# Exploring substitutions in a minibinder for ribonuclease P protein component 2

The target is ribonuclease P protein component 2 from *Pyrococcus furiosus*.

Target sequence: MSERPKTLPPTLRDKKRYIAFKVISENQFNKDEIKEAIWNACLRTLGELGTAKAKPWLIKFDETTQTGIIRCDRNHVYDVIFSLTLVSDINGNKAIIKVLGVSGTIKRLKRKFLSQFGWR

Starting binder sequence: DRRERRRLEREIERFLEDYTDFLEELFYAMAAADGRDRRRLEELRRSVERAFRARFRGLKDALAEADQ

Co-folded model of the target and the binder:
């Protein structure tokens, strides 16, 4: 049974999803710290095999607004989001990662969930 | 069944959104609280997290079953 067409090119909607997020903390973090936090959260939650299947990848992080975009495999979006919700600190500083939304394209993700933070 | 799968996906999405909103509210409440109230809020966070983990596992299992 064929899948109904989506608003995105098949190569994007069939393989990848993009997660917009905000880090909430009294501390500011740089991109490398967030990259490691995301990766380690997935490792702790999903294990090495689960993380390799989910393919979480930090695409971009705005250090001023503490907002960013994670790319992952379309079949593991909920596993990645679940992993992010379990983060309670980053480098010993209290922090949470709030998911703002999910989309099949970066363009739509920015428009719907990140424009309020100055993303274009 | 595709209908059941989609219902479960919407349920998981709602569940994750609700939990994330709770965590944000809790973060700000803990930041504003004194030590006694902060400890109570931390205990609440741990209790809700245990329930969240259990329910998420259940929803994921149900979703996997619907895919068969």
């Amino acid at each position: 049974m064929s899948e109904r067409p989506k608003t995105l090119p098949p190569t994007l909607r069939d393989k990848k999803r993009y997660i917009a997020f905000k880090v909430i903390s009294e501390n500011q973090f740089n991109k490398d710290e967030i990259k490691e936090a995301i990766w380690n959260a997935c490792l702790r939650t999903l294990g090495e095999l689960g993380t390799a299947k989910a393919k979480p990848w930090l695409i971009k992080f705005d250090e001023t607004t503490q907002t960013g975009i994670i790319r992952c495999d379309r079949n593991h979006v909920y596993d990645v989001i679940f992993s992010l919700t379990l983060v309670s600190d980053i480098n010993g500083n209290k922090a949470i990662i709030k998911v703002l939304g999910v989309s099949g394209t970066i363009k739509r993700l920015k428009r719907k969930f990140l424009s309020q933070f100055g993303w274009r | 069944d595709r209908r059941e799968r989609r219902r479960l996906e919407r349920e998981i999405e709602r569940f994750l959104e609700d939990y994330t909103d709770f965590l944000e509210e809790l973060f700000y409440a803990m930041a504003a609280a004194d030590g006694r109230d902060r400890r109570r809020l931390e205990e609440l966070r741990r209790s809700v997290e245990r329930a969240f983990r259990a329910r998420f596992r259940g929803l994921k299992d149900a979703l996997a079953e619907a895919d068969q």

Nothing here has been measured in an assay: every structure and every effect on binding is a model's prediction.

## Step 1: L16I and T20M

Together, L16I and T20M make predicted binding slightly weaker than in the starting design, our first baseline. Both sit in the binder's first helix. Isoleucine keeps leucine's contacts with target Y78 and I81, while the longer methionine reaches target T85 as well as K98. Elsewhere, binder E13 loses its hydrogen bond and packing with Y78, and binder L23 leaves T85, which may outweigh the gains. Neither substitution is kept.

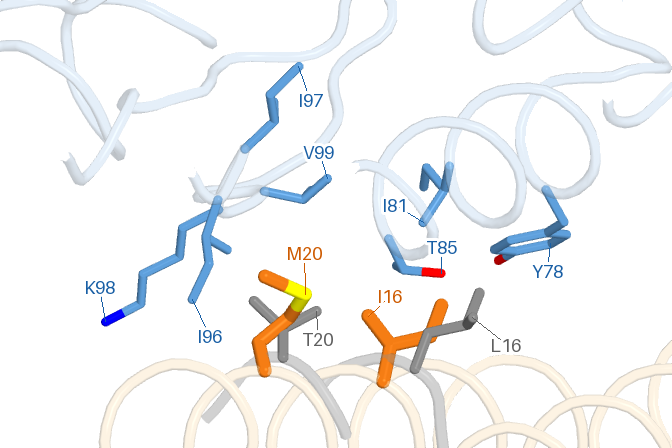
L16I and T20M near target Y78, I81, T85 and K98, with old side chains in gray, new ones in orange and target residues in blue. Throughout, dashed lines are the polar contacts of just the one model drawn; only those that persist from model to model count as bonds in the text.

## Step 2: I12T and T20M

With I12T and T20M, the modelled complex seems more tightly bound. In the first helix, the smaller threonine still rests against target Y78. Methionine trades target K98 for T85 and V99, and binder F27 picks up target I96. This time binder E13 and L23 keep their contacts, which may explain the difference from step 1, although neither substitution can be credited alone. The pair becomes the baseline.

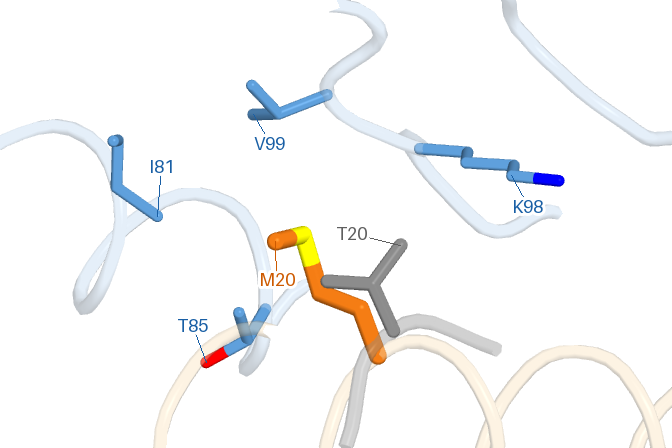
T20M beside target I81, T85, K98 and V99.

## Step 3: R45H and V48G

In the R45H and V48G variant, predicted recognition of the target is about equal to the baseline's. Neither of the original second-helix residues has a lasting contact with the target. Histidine only grazes target S88, and glycine adds no contact. Gains and losses elsewhere appear to cancel, and the baseline stands.

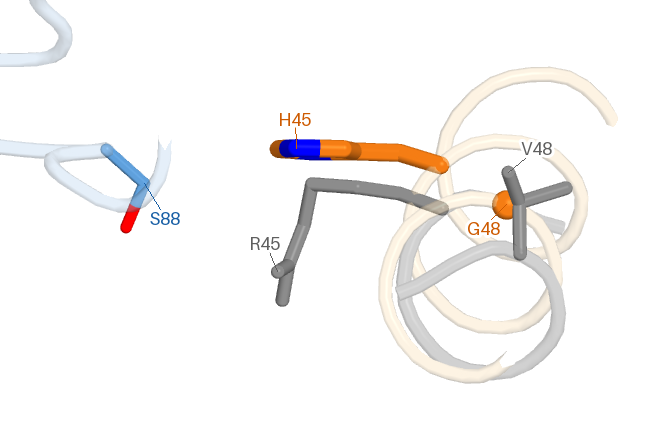
R45H and V48G with target S88.

## Step 4: Y28M and L63Y

Y28M and L63Y make predicted binding far weaker. Binder Y28, in the first helix, lies against target I24, and binder L63, in the second, lies against target Y78. Their replacements hardly engage those partners, and binder E13 loses its hold on Y78. A flexible chain may cover I24 less well than a ring, or a bulky ring may fit poorly beside Y78, but the effects cannot be separated. Both are dropped.

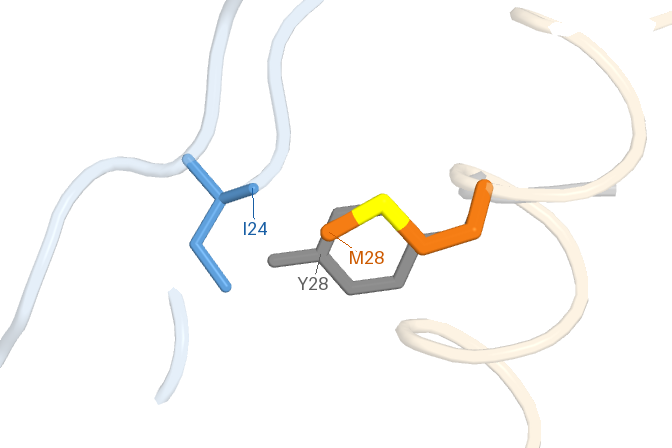
Y28M beside target I24.

## Step 5: F27Y and R53Y

With F27Y and R53Y, the modelled complex seems much more loosely bound. At position 27 in the first helix, the added hydroxyl allows a hydrogen bond to the backbone of target E26, while contact with target I96 is lost. At position 53 in the second helix, tyrosine meets target F82 as arginine did. Binder E13 lets go of target Y78 and binder E49 of target L86, and new polar contacts elsewhere apparently fail to compensate. The baseline is unchanged.

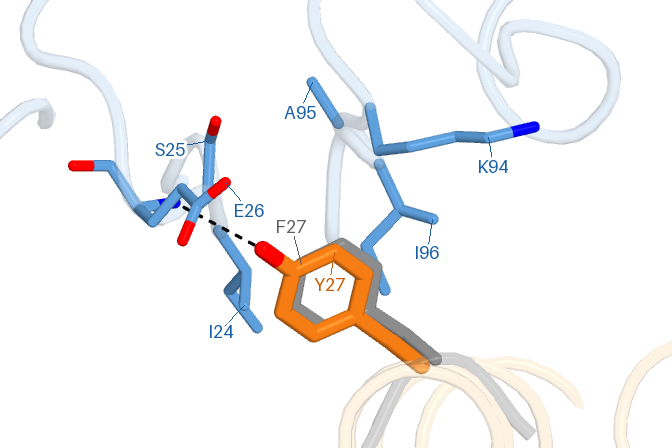
F27Y among target I24, S25, E26, K94 and I96.

## Step 6: F27Y and D61R

In the F27Y and D61R variant, computed recognition roughly matches the baseline's. Binder Y27 again bonds to the backbone of target E26, this time keeping I96 but losing S25. Position 61, in the second helix, stays clear of the target with either charge. Tyrosine thus looks tolerable at 27, suggesting that the loss in step 5 comes from R53Y or from that pairing. Neither substitution carries forward.

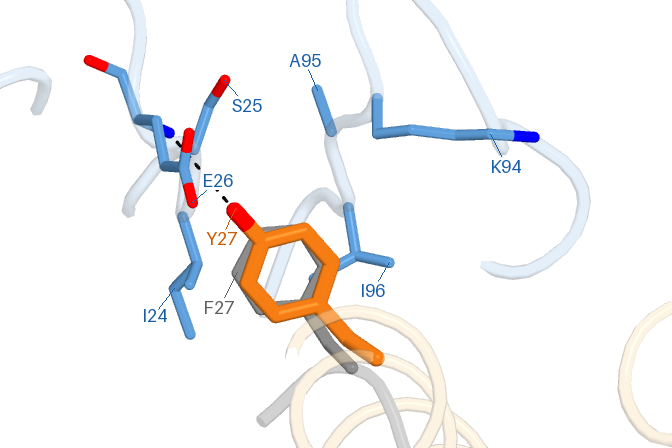
F27Y with target I24, E26, K94, A95 and I96.

## Step 7: M20N

M20N makes predicted binding far stronger. Where methionine leaned from the first helix onto target T85 and V99, asparagine hydrogen-bonds to the backbone of target I97 and V99 and lies against K98. Neighbouring binder D21 also gains a salt bridge to K98.

Target residues 97 to 99 belong to a strand. Asparagine's amide can both donate and accept hydrogen bonds, so it probably satisfies exposed backbone groups much as a neighbouring strand would. As the only change, M20N earns the credit and joins the baseline.

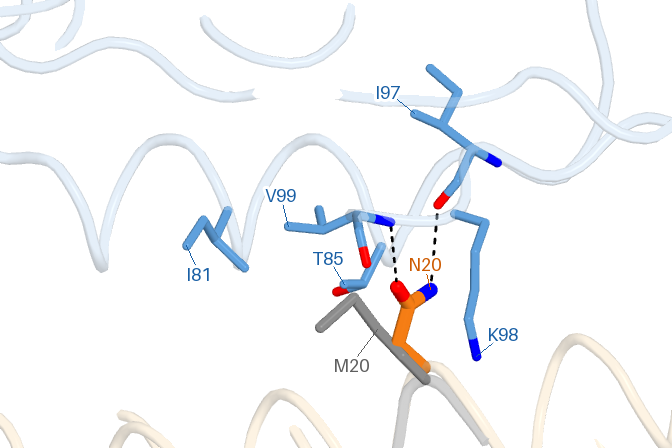
M20N beside target T85, I97, K98 and V99.

## Step 8: D21N and F27Y

With D21N and F27Y, both in the first helix, the modelled complex seems about as tightly bound as the baseline. The salt bridge from position 21 to target K98 becomes a hydrogen bond, and binder Y27 again reaches the backbone of target E26 while giving up S25 and A95. Either both changes matter little or they offset each other. Neither is kept.

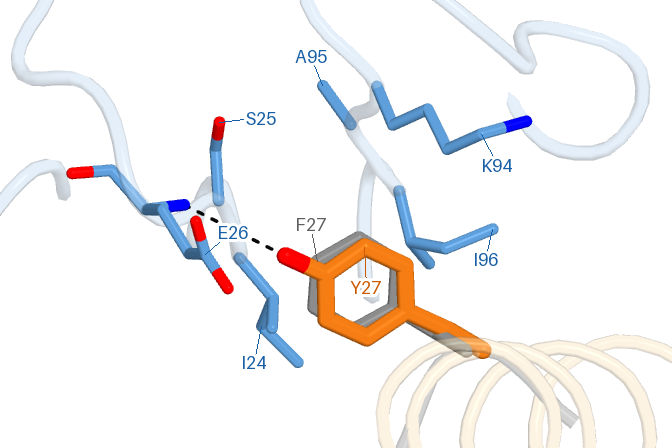
F27Y near target I24, S25, E26, K94, A95 and I96.

## Step 9: E43R

In the E43R variant, predicted recognition is essentially that of the baseline. Neither glutamate nor arginine makes a persistent target contact from this second-helix position, which likely explains why reversing the charge does so little. The baseline keeps E43.

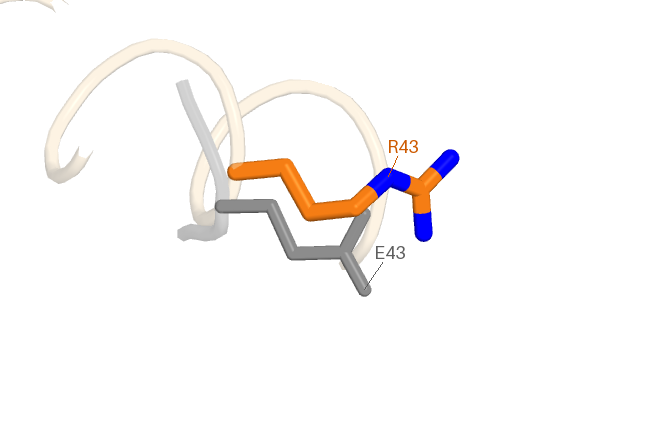
E43R, with no target residue near enough to be shown.

## Step 10: E13Y and F52M

E13Y and F52M leave predicted binding about the same. In the first helix, tyrosine gives up glutamate's hydrogen bond to target Y78 but spreads across Y78, I81 and V102. In the second, phenylalanine's contacts with target F82, T85 and L86 shrink to methionine's light brush with F82. Binder F15 and Y19 gain contacts on that patch, possibly making up the difference. The pair is set aside.

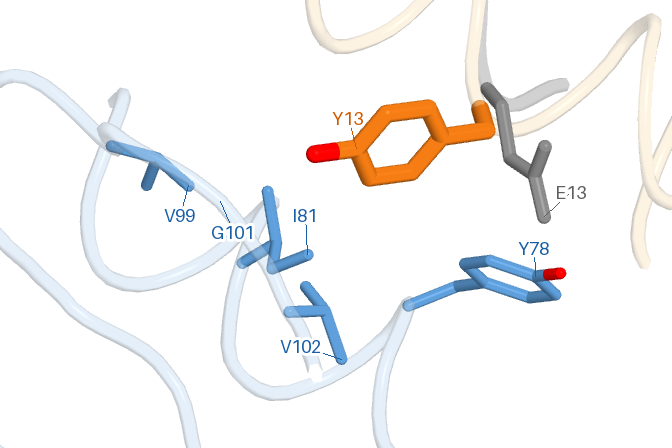
E13Y with target Y78, I81 and V102.

## Step 11: L23K and F27D

With L23K and F27D, the modelled complex seems far more loosely bound, and the binder's placement becomes too uncertain to read contacts from. In the baseline's first helix, L23 touches target T85, and F27 nestles among target I24, S25, K94, A95 and I96. Burying charges in place of these hydrophobic side chains would mean stripping away their water, a plausible cost that cannot be assigned to either one alone. Both are discarded.

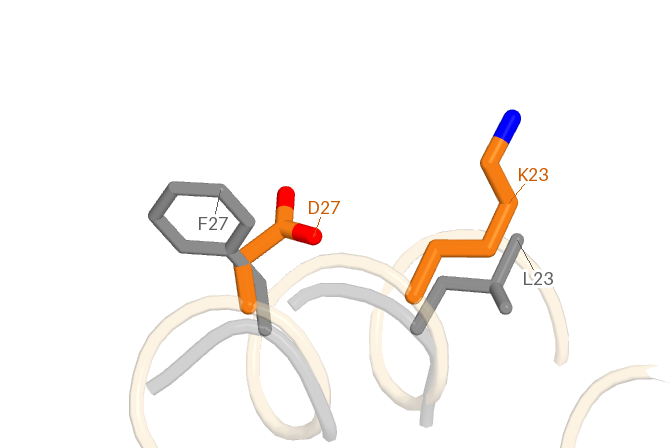
L23K and F27D, with the old binder overlaid on the new pose and no target residue near enough to be shown.

## Step 12: K60M

In the K60M variant, computed recognition is on a par with the baseline's. Lysine, in the second helix, forms a salt bridge with target D79, whereas uncharged methionine settles against target Y78. The new nonpolar contact may replace what the salt bridge offered, or the bridge may be worth little. K60 stays.

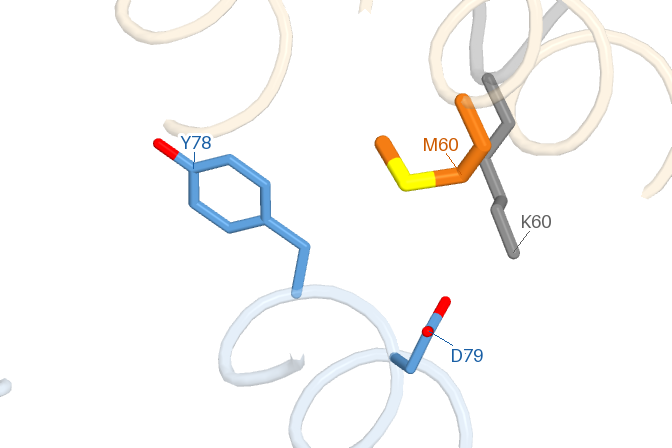
K60M beside target Y78 and D79.

## Step 13: N20T and K60R

N20T and K60R make predicted binding much weaker. Arginine preserves the salt bridge to target D79. Threonine still touches target K98 but loses the hydrogen bonds to the backbone of I97 and V99, perhaps because its short, branched side chain cannot reach them. Binder D21 also loses its salt bridge, and binder E9 and L23 lose their packing. The contacts point toward N20T, though this step does not isolate it. The baseline holds.

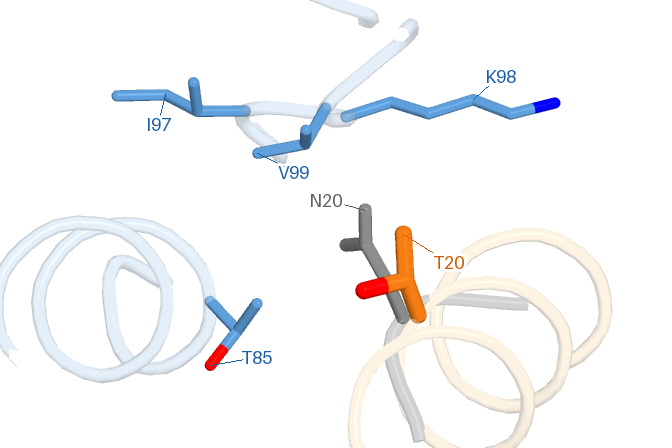
N20T near target T85, I97, K98 and V99.

## Step 14: Y19L and E49L

With Y19L and E49L, the modelled complex seems slightly more tightly bound. Binder L19, in the first helix, keeps tyrosine's contact with target T85 and adds F82. Binder L49, in the second, meets target L86 as glutamate did, but without a charge. Leucines plausibly suit this largely hydrophobic stretch of target helix, although binder F52 loses its close packing with F82 and L86. The small gain belongs to the pair, and both enter the baseline.

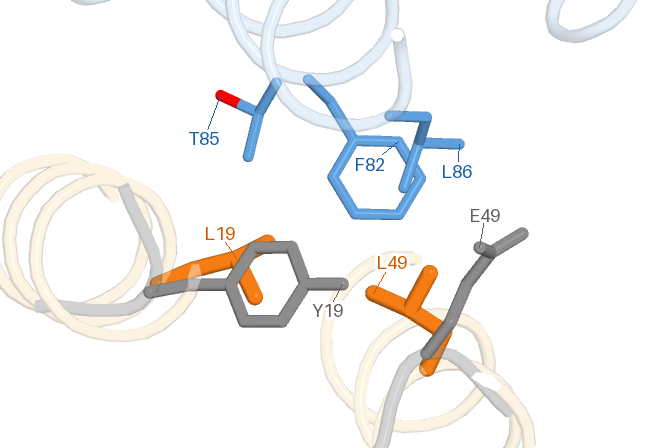
Y19L and E49L with target F82, T85 and L86.

## Step 15: F56Y

In the F56Y variant, predicted recognition is about level with the baseline's. The ring, in the second helix, stays against target Y78 and F82, and tyrosine adds hydrogen bonds to the backbone of target Y78 and D79 and to the D79 side chain. These may merely replace bonds to water. Binder R38 also comes near target K94, a possible source of repulsion. F56 is retained.

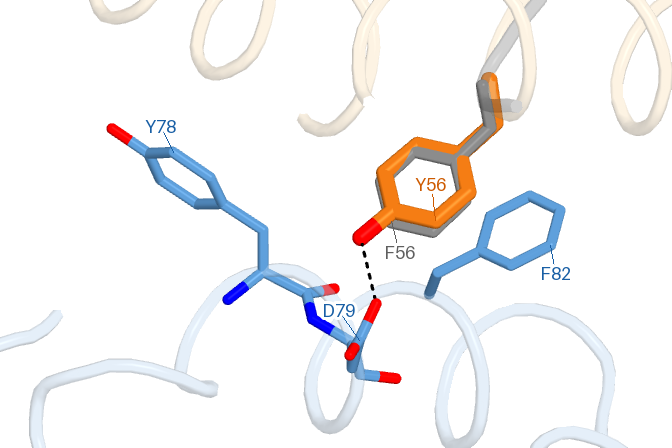
F56Y beside target Y78, D79 and F82.

## Step 16: N20M and F52A

N20M and F52A make no appreciable difference to predicted binding. Methionine lies against target K98 and V99 without asparagine's backbone hydrogen bonds, and binder D21 loses its salt bridge. Position 52 only skims target F82 before and after, while binder E24 gains contact with target I96. Given step 7, the contacts do not explain this tie; asparagine's advantage may depend on the surrounding residues. Neither substitution is adopted.

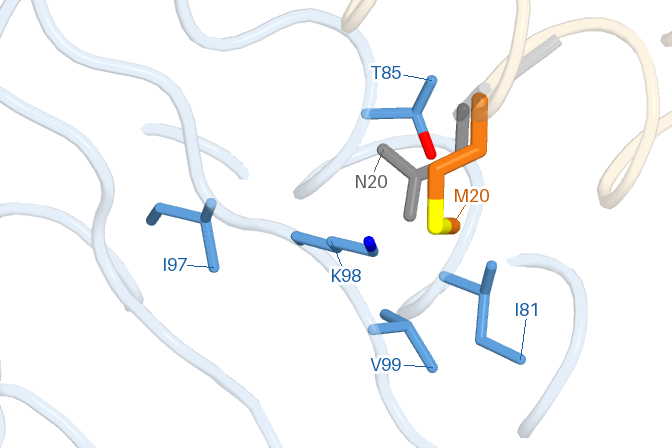
N20M near target T85, I97, K98 and V99.

## The best design

The baseline from step 14 is the best of the series. It differs from the start by I12T, Y19L, T20N and E49L, and is predicted to bind far more strongly, with a confidently modelled interface.

Final binder sequence: DRRERRRLERETERFLEDLNDFLEELFYAMAAADGRDRRRLEELRRSVLRAFRARFRGLKDALAEADQ

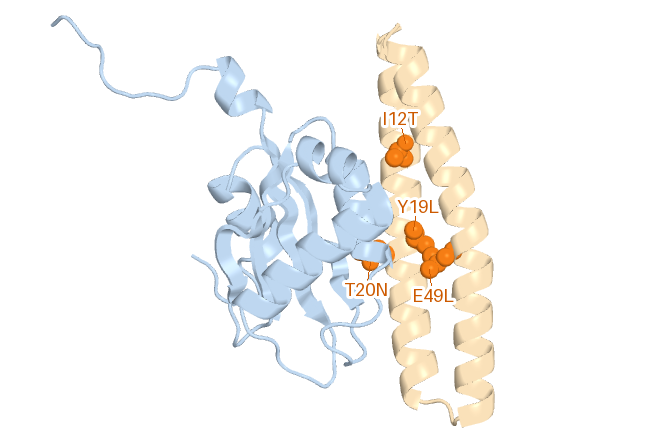
The whole final complex, with the target in pale blue, the binder in pale orange and side chains that differ from the start as orange spheres.

## What this target wants from a binder

At the target strand from I97 to V99, the predictions favor asparagine at binder position 20, where it hydrogen-bonds to the backbone. It gives the only large gain traced to a single substitution, although methionine keeps pace in a later variant carrying F52A. Nearby, acidic binder residues 21 and 24 pair with target K98, and a neutral amide appears acceptable at 21.

Around target I24 and I96, the predictions favor aromatic rings at binder positions 27 and 28, with either phenylalanine or tyrosine at 27. Along the target helix bearing Y78, F82, T85 and L86, the best design uses leucines at 16, 19, 23, 49 and 63, with an aromatic ring at 56. Contact between binder position 13 and target Y78 also looks worth preserving, since every variant that loses it fares worse.

The predictions disfavor charges at 23 and 27 together, Y28M with L63Y, R53Y with F27Y, and N20T with K60R. They show little reward for changing charges away from the interface, or for adding hydroxyls at 27 and 56, even when these form new hydrogen bonds.